# Minibinder design against a MarR family protein from Methanobacteriaceae

Target sequence: MIKIKLIRKISGKKLIQEFEEKYGSIDNLKKIFKEGKGDMKMELDLEDWEYFQKHPEEEMEQRVLLYDDPSFSMTDLKILDFIKNEKPESISELAKLMNKDVGNIAKKINNLKEKGFIELEEKKLNNTKTPKFNYDKIEIEI

Starting binder: DKELKKDIVKLIYLGVKVQGRTPKAKKLYIKLVEEIGEKHKDNKEFSKIISKYLKKLKNPDEDFDKVADEFNDDLVLFMGNTEEFNKLYIKFRQ

The predicted pose of the binder on its target:
């Protein structure tokens, strides 16, 4: 069984920004607990939020786990490398950088998004979707 | 059993998230393992896995993070379908 770990170090400041996107405010998250609707996932988020408000420059390591991805390829790794290091603003720009067909790259990007490797960030002024790879390391265990 | 699969995904996600964390976070995880084990106590094979790993997670001489990884692997094997696991895991993570 092949195990894949996605690993990043994230600053407390950035983590709080992600919590704000998810919950709106720390008071909203606390209200969920006051209403008896909190779970352990939210409890850990609240603990992290409270800690990193006081320590915004400190980093934490985050890990995501996947098992047996038979479609994972060297081409997928090259796509992630280009996204991380060249920071294309669109799927079309990524395809141009890689000298590949835009339709083929878009299909691979959708697959990588569904598998949790990337996010698509939408620009407010146009319909451009910017691919993001938010991890520092991929560990593969055989 | 759909509810069991969702609970397995929860155990694996939070088992990763608590690694390298405080004793308080690890105690919360152990409590969750106990609660899910009790919820599904009628499943004998699952209960064997829960009992095995609860003993190890509570043992201060064991490396908690290593035990949590081994527990995750055995839970995925018990579930028997890695593609289904990955889909449910991604959904739960979001």
């Amino acid at each position: 069984m092949i195990k894949i770990k996605l690993i990043r170090k994230i600053s407390g400041k950035k983590l709080i920004q992600e919590f704000e996107e998810k919950y709106g405010s720390i008071d909203n998250l606390k209200k969920i607990f006051k209403e008896g609707k909190g779970d352990m996932k939210m409890e850990l988020d609240l603990e992290d939020w409270e800690y990193f408000q006081k320590h915004p420059e400190e980093e934490m390591e985050q890990r995501v786990l996947l098992y047996d991805d038979p479609s994972f390829s060297m081409t997928d790794l090259k796509i992630l490398d280009f996204i991380k290091n060249e920071k294309p603003e669109s799927i079309s720009e990524l395809a141009k950088l890689m000298n590949k067909d835009v339709g083929n790259i878009a299909k691979k990007i959708n697959n990588l998004k569904e598998k949790g490797f990337i996010e698509l960030e939408e620009k407010k002024l146009n319909n451009t979707k910017t691919p993001k790879f938010n991890y520092d390391k991929i560990e593969i265990e055989i | 059993d759909k509810e069991l699969k969702k609970d397995i995904v929860k155990l694996i996600y939070l088992g990763v998230k608590v690694q390298g964390r405080t004793p308080k976070a690890k105690k919360l995880y152990i409590k969750l393992v106990e609660e899910i084990g009790e919820k599904h106590k009628d499943n004998k094979e699952f209960s064997k896995i829960i009992s095995k790993y609860l003993k190890k997670l509570k043992n201060p001489d064991e490396d908690f993070d290593k035990v949590a990884d081994e527990f995750n692997d055995d839970l995925v094997l018990f579930m028997g379908n890695t593609e289904e696991f990955n889909k449910l895991y991604i959904k739960f993570r979001q």

All structures and outcomes here are computed predictions, with nothing measured in a lab.

Round 1. R93->Y changes a residue in binder helix 5 that rests against target V64 and hydrogen-bonds to the backbone of target G116. The mutation is predicted to be deleterious, so the starting design remains the template, the best design so far. Tyrosine keeps the V64 contact but not the hydrogen bond, which may need arginine's long, flexible reach.

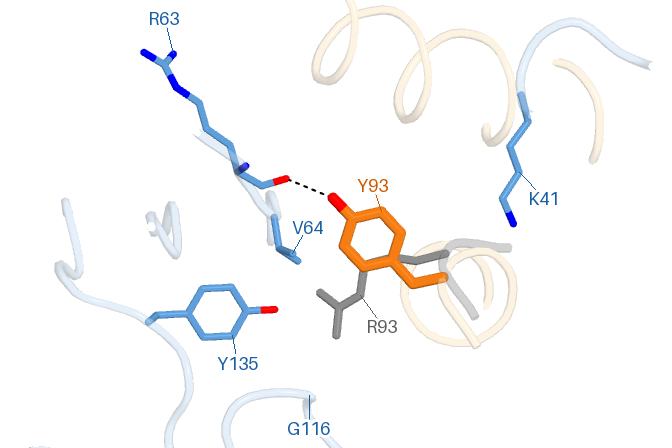
R93->Y near target K41, R63, V64, G116 and Y135, with the old side chain gray, the new one orange and target residues blue. In every panel, a dashed line is a polar contact in that particular model; a bond that most other predictions lack is treated as absent in the text.

Round 2. Y89->W enlarges a helix 5 ring that lies against target L65. Predicted affinity decreases. Tryptophan touches target Y67 as well as L65, but binder D73 and T82 lose their contacts with Y67, and binder K17 loses its salt bridge to target D45. The bigger ring may unsettle the surrounding fit.

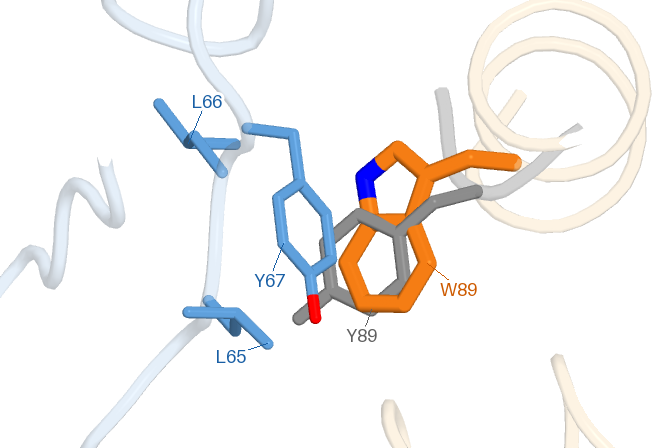
Y89->W near target L65, L66 and Y67, with the old binder laid onto the new pose.

Round 3. L14->E puts an acid in helix 1, where leucine contacts target M40 and K41. The effect is predicted to be neutral, and leucine stays. Glutamate keeps these contacts and adds a hydrogen bond to the K41 backbone, a gain perhaps offset by the cost of partly burying a charge.

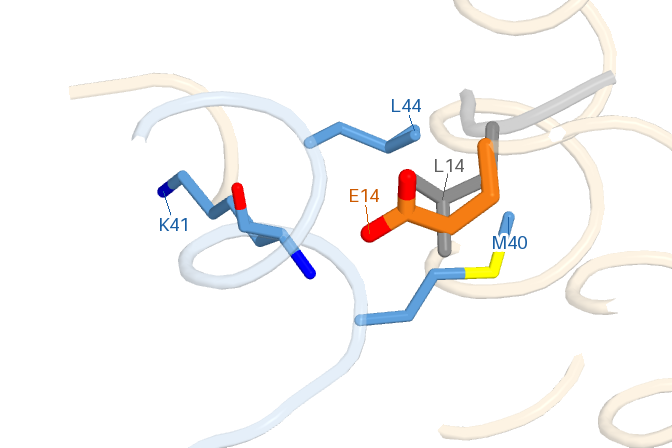
L14->E beside target M40, K41 and L44.

Round 4. K17->R alters a helix 1 residue that leans on target L44 and forms a salt bridge with target D45. The variant is predicted to bind more tightly and becomes the template. Arginine preserves these interactions and also pairs with target D48. Its broad guanidinium group probably spans the neighboring acids on the target helix better than lysine's amine can.

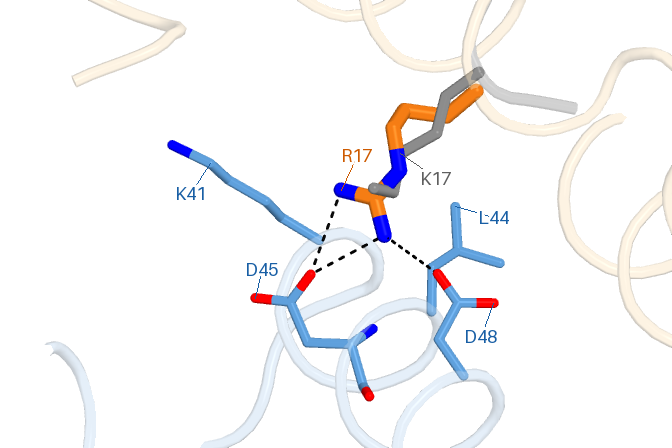
K17->R with target K41, L44, D45 and D48.

Round 5. T22->S removes a methyl group from a binder loop residue that hydrogen-bonds to target E47. Predicted affinity is about the same, and the template keeps threonine. Serine only grazes E47, suggesting that the hydrogen bond contributes little.

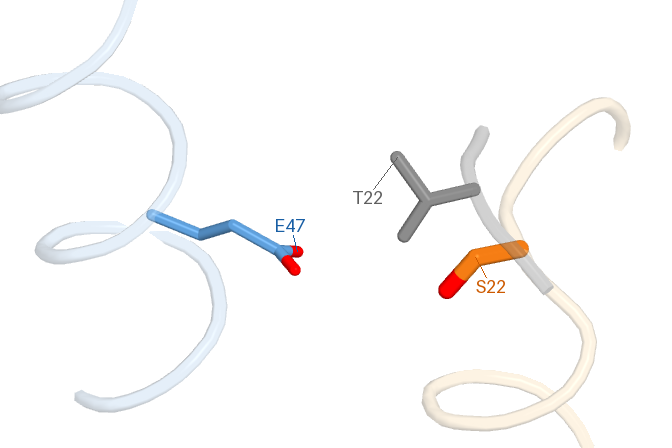
T22->S next to target E47.

Round 6. T82->M lengthens a helix 5 side chain that sits against target Y67 and D68. It comes out behind in the prediction. Methionine contacts target M1 and Y67 and leaves D68. Binder D73 loses its hydrogen bond to Y67, while binder L77 and N86 part from target M1 and L66, respectively. The longer chain may crowd its neighbors.

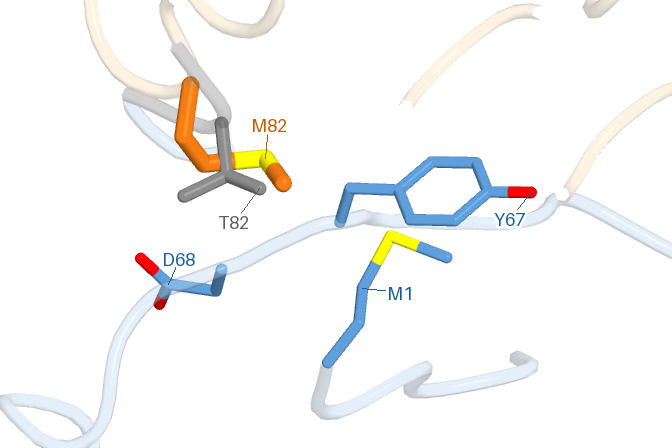
T82->M among target M1, Y67 and D68.

Round 7. A25->Y places a ring in helix 2, where alanine makes only glancing contact with target M40, L44 and E47. The prediction puts it level with the template, and it is not kept. Tyrosine settles against target E43, L44 and E47, while the hydrogen bond from binder T22 to E47 disappears. Covering this largely acidic surface with a ring apparently offers little net gain.

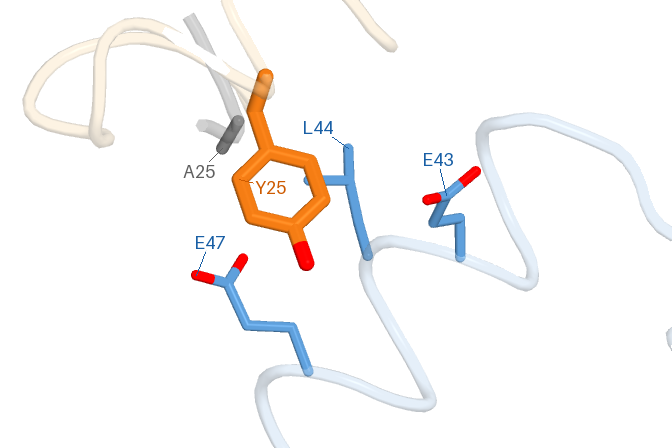
A25->Y facing target E43, L44 and E47.

Round 8. Y89->F removes the hydroxyl from a tyrosine that, in the current template, contacts target V64 and L65. Predicted affinity decreases sharply. Phenylalanine lies along target L65, L66 and Y67. As with tryptophan, binder D73 and T82 lose their contacts with Y67, and here binder L77 also leaves target M1. A ring shifted toward Y67 may disturb this patch, though the contacts do not explain the size of the drop.

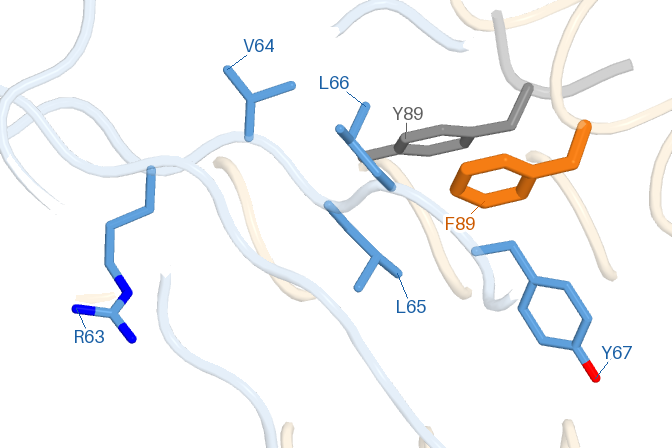
Y89->F along target R63, V64, L65, L66 and Y67.

Round 9. F85->L replaces a helix 5 ring that rests on target Y67. This is predicted to be neutral and is not carried forward. Leucine still reaches Y67, so an aliphatic side chain seems sufficient. The hydrogen bond from binder D73 to Y67 and the contact of binder L77 with target M1 vanish here too, so those losses alone are unlikely to explain rounds 6 and 8.

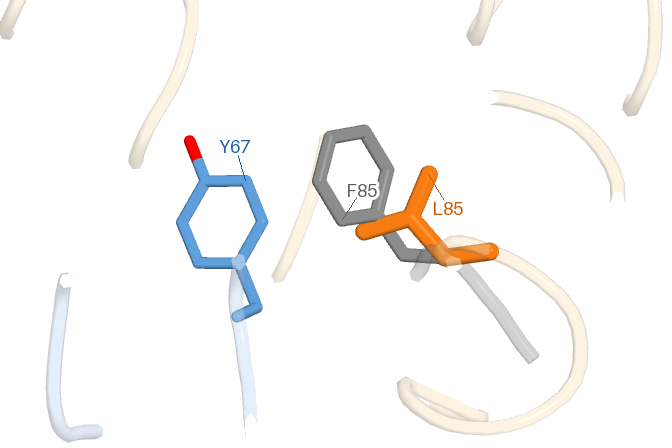
F85->L beside target Y67.

Round 10. L14->N swaps the leucine against target M40 and K41 for a small, polar amide. The mutation is predicted to be beneficial and joins R17 in the template. Asparagine contacts only M40, and elsewhere binder I90 gains contact with target L66. A compact, uncharged residue may let helix 1 seat more comfortably, although no new bond at position 14 accounts for the gain.

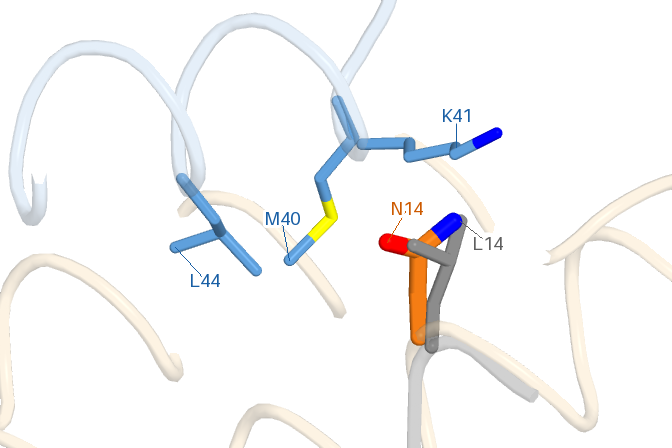
L14->N with target M40, K41 and L44.

Round 11. L28->S shortens a helix 2 residue that touches target M40 and E43. Predicted affinity hardly moves, and leucine is retained. Serine still meets M40 and hydrogen-bonds to E43, while binder V18 also comes against M40. These contacts may make up for the lost hydrophobic bulk.

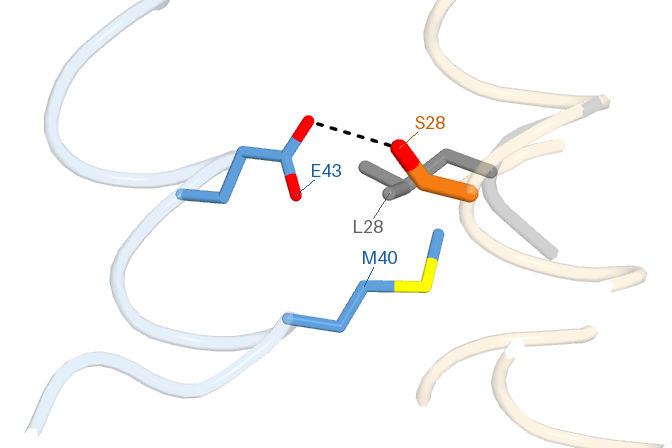
L28->S near target M40 and E43.

Round 12. K2->L removes a charge at the start of helix 1, where lysine has no consistent contact with the target. The change is predicted to be neutral, leaving the template as it is. Leucine makes no lasting contact either, as expected for a position away from the interface.

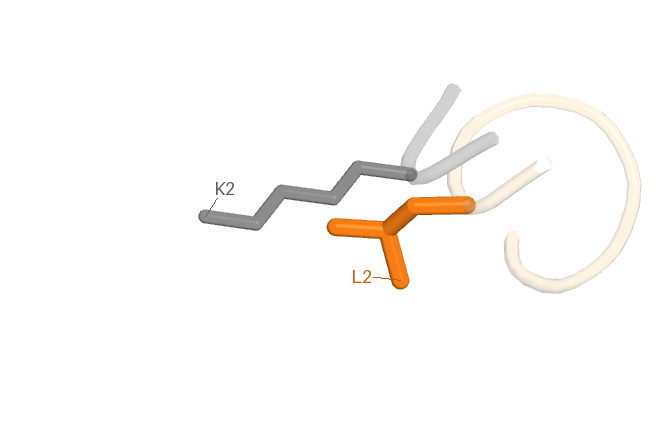
K2->L, with no target residue close enough to draw.

Round 13. R21->P replaces the binder loop arginine that now forms salt bridges with target E47 and D48. The variant is predicted to bind more weakly. Proline has no stable contact with the target. Loss of the charge pairing is the likely cause, and proline's constrained backbone may add to it.

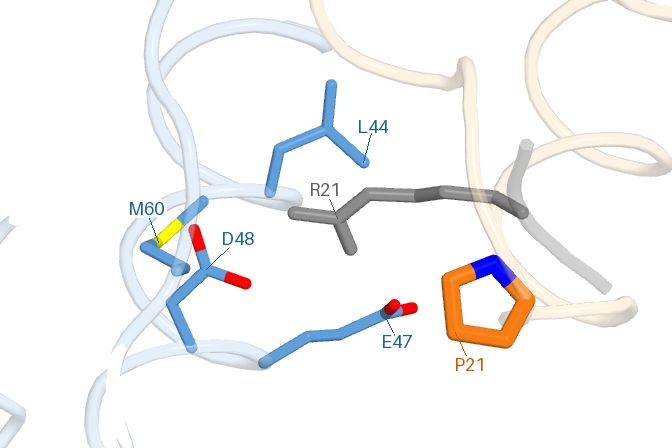
R21->P near target L44, E47, D48 and M60.

Round 14. R21->K puts a different base in place of the same arginine, the partner of target E47 and D48. It comes out about even in the prediction, so arginine stays. Lysine pairs with D48 alone. Taken with the proline result, this suggests that a positive charge reaching D48 matters more than the bridge to E47.

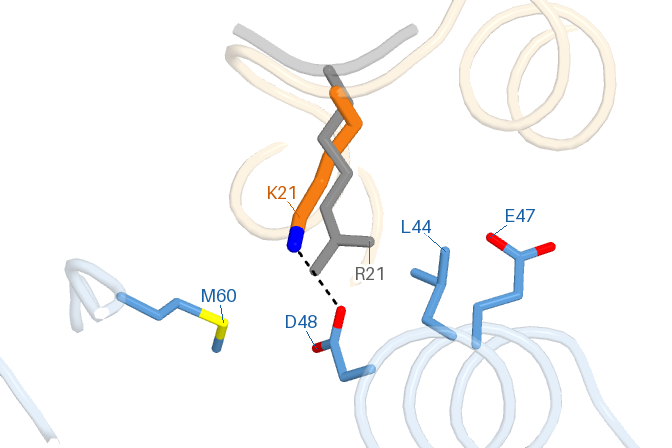
R21->K near target L44, E47, D48 and M60.

Round 15. T22->S returns on the template carrying N14, in which threonine has no persistent target contact. Again it is predicted to be neutral and is not adopted. Serine just brushes target E47, consistent with a peripheral role for this position.

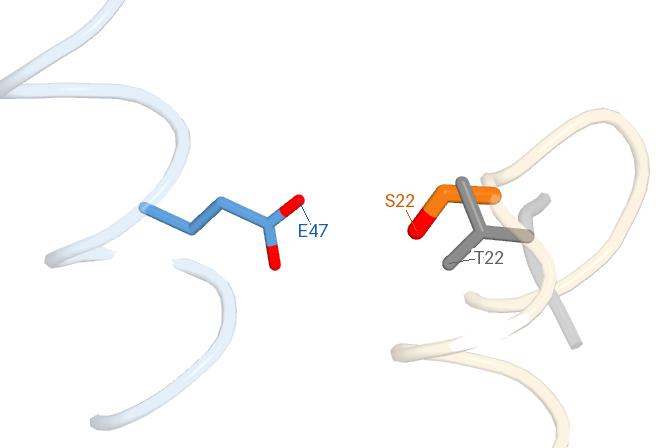
T22->S beside target E47.

Round 16. N14->W introduces a bulky indole where asparagine touches target M40. The variant comes out far behind in the prediction. Tryptophan spreads over target M40, K41 and L44, but binder Y13 loses contact with K41. The salt bridges from binder R17 to target D48 and from binder R21 to target E47 also break. The ring probably wedges into a space better suited to the smaller leucine, glutamate and asparagine.

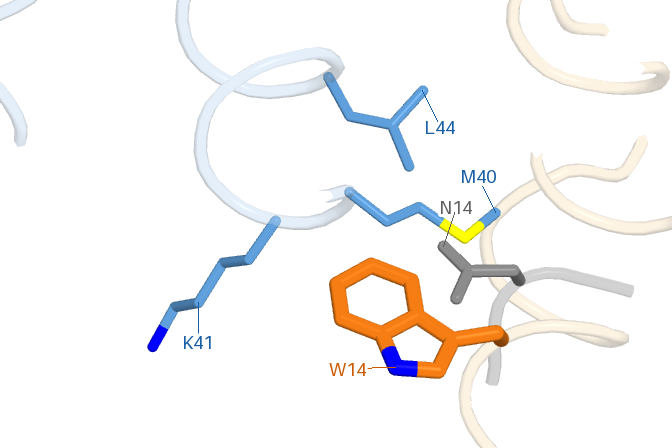
N14->W against target M40, K41 and L44.

Round 17. Y89->I substitutes a branched aliphatic chain for a tyrosine that now lies against target L65 and hydrogen-bonds to its backbone. Predicted affinity is essentially unchanged, and tyrosine remains. Isoleucine only skims target L65 and L66, and binder R93 comes near the like charge of target R8. Tyrosine's own contacts thus appear dispensable, and phenylalanine and tryptophan may have suffered from disturbing their neighbors, although they were tested on earlier templates.

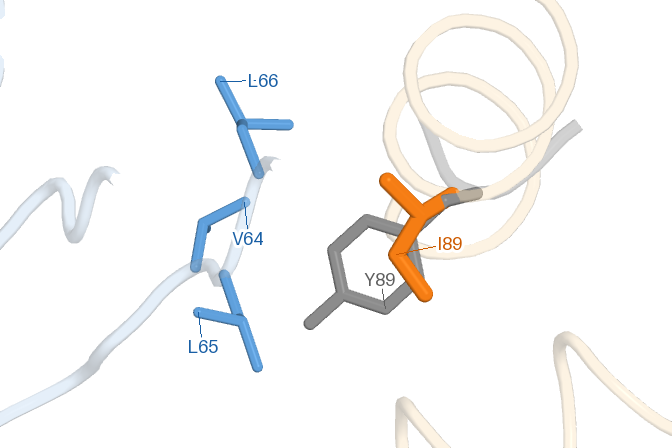
Y89->I alongside target V64, L65 and L66.

The best design overall is K17->R + L14->N. It is predicted to bind more tightly than the starting binder, and its interface is modelled with confidence.

Final binder: DKELKKDIVKLIYNGVRVQGRTPKAKKLYIKLVEEIGEKHKDNKEFSKIISKYLKKLKNPDEDFDKVADEFNDDLVLFMGNTEEFNKLYIKFRQ

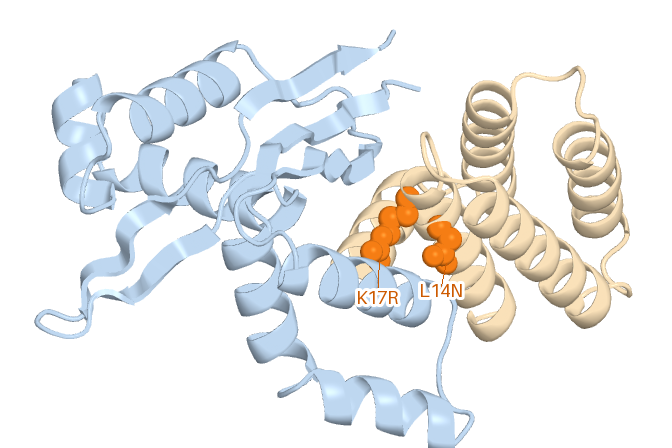
The final complex, with the target pale blue, the binder pale orange and the side chains of K17->R + L14->N as orange spheres.

On the target's acidic helix, the predictions favor positive charge from the binder. Arginine is preferred at binder position 17, where it lies on target L44 and pairs with D45 and D48, and either arginine or lysine serves at position 21. Beside target M40, binder position 14 does best with a small, uncharged asparagine. Binder L28, Y29 and L32 also surround M40, with serine tolerated at 28, while the rings of binder Y13 and F92 rest on target K41.

The target's strands and adjoining loops meet mostly hydrophobic binder residues in the model: V16, V76, L77, F85, Y89 and I90. Binder D69 and D73 pair with target K5 and K3, and binder N86 hydrogen-bonds to the backbone of target Y67. Of these positions, only 85 and 89 were varied, and they accept leucine and isoleucine, respectively. Nearby, the predictions favor keeping the binder's compact T82 and hydrogen-bonding R93.

The binder substitutions to avoid, according to the predictions, are above all tryptophan at 14 and phenylalanine at 89, followed by tryptophan at 89, methionine at 82, tyrosine at 93 and proline at 21. Extra bulk that touches more of the target tends to cost existing contacts nearby.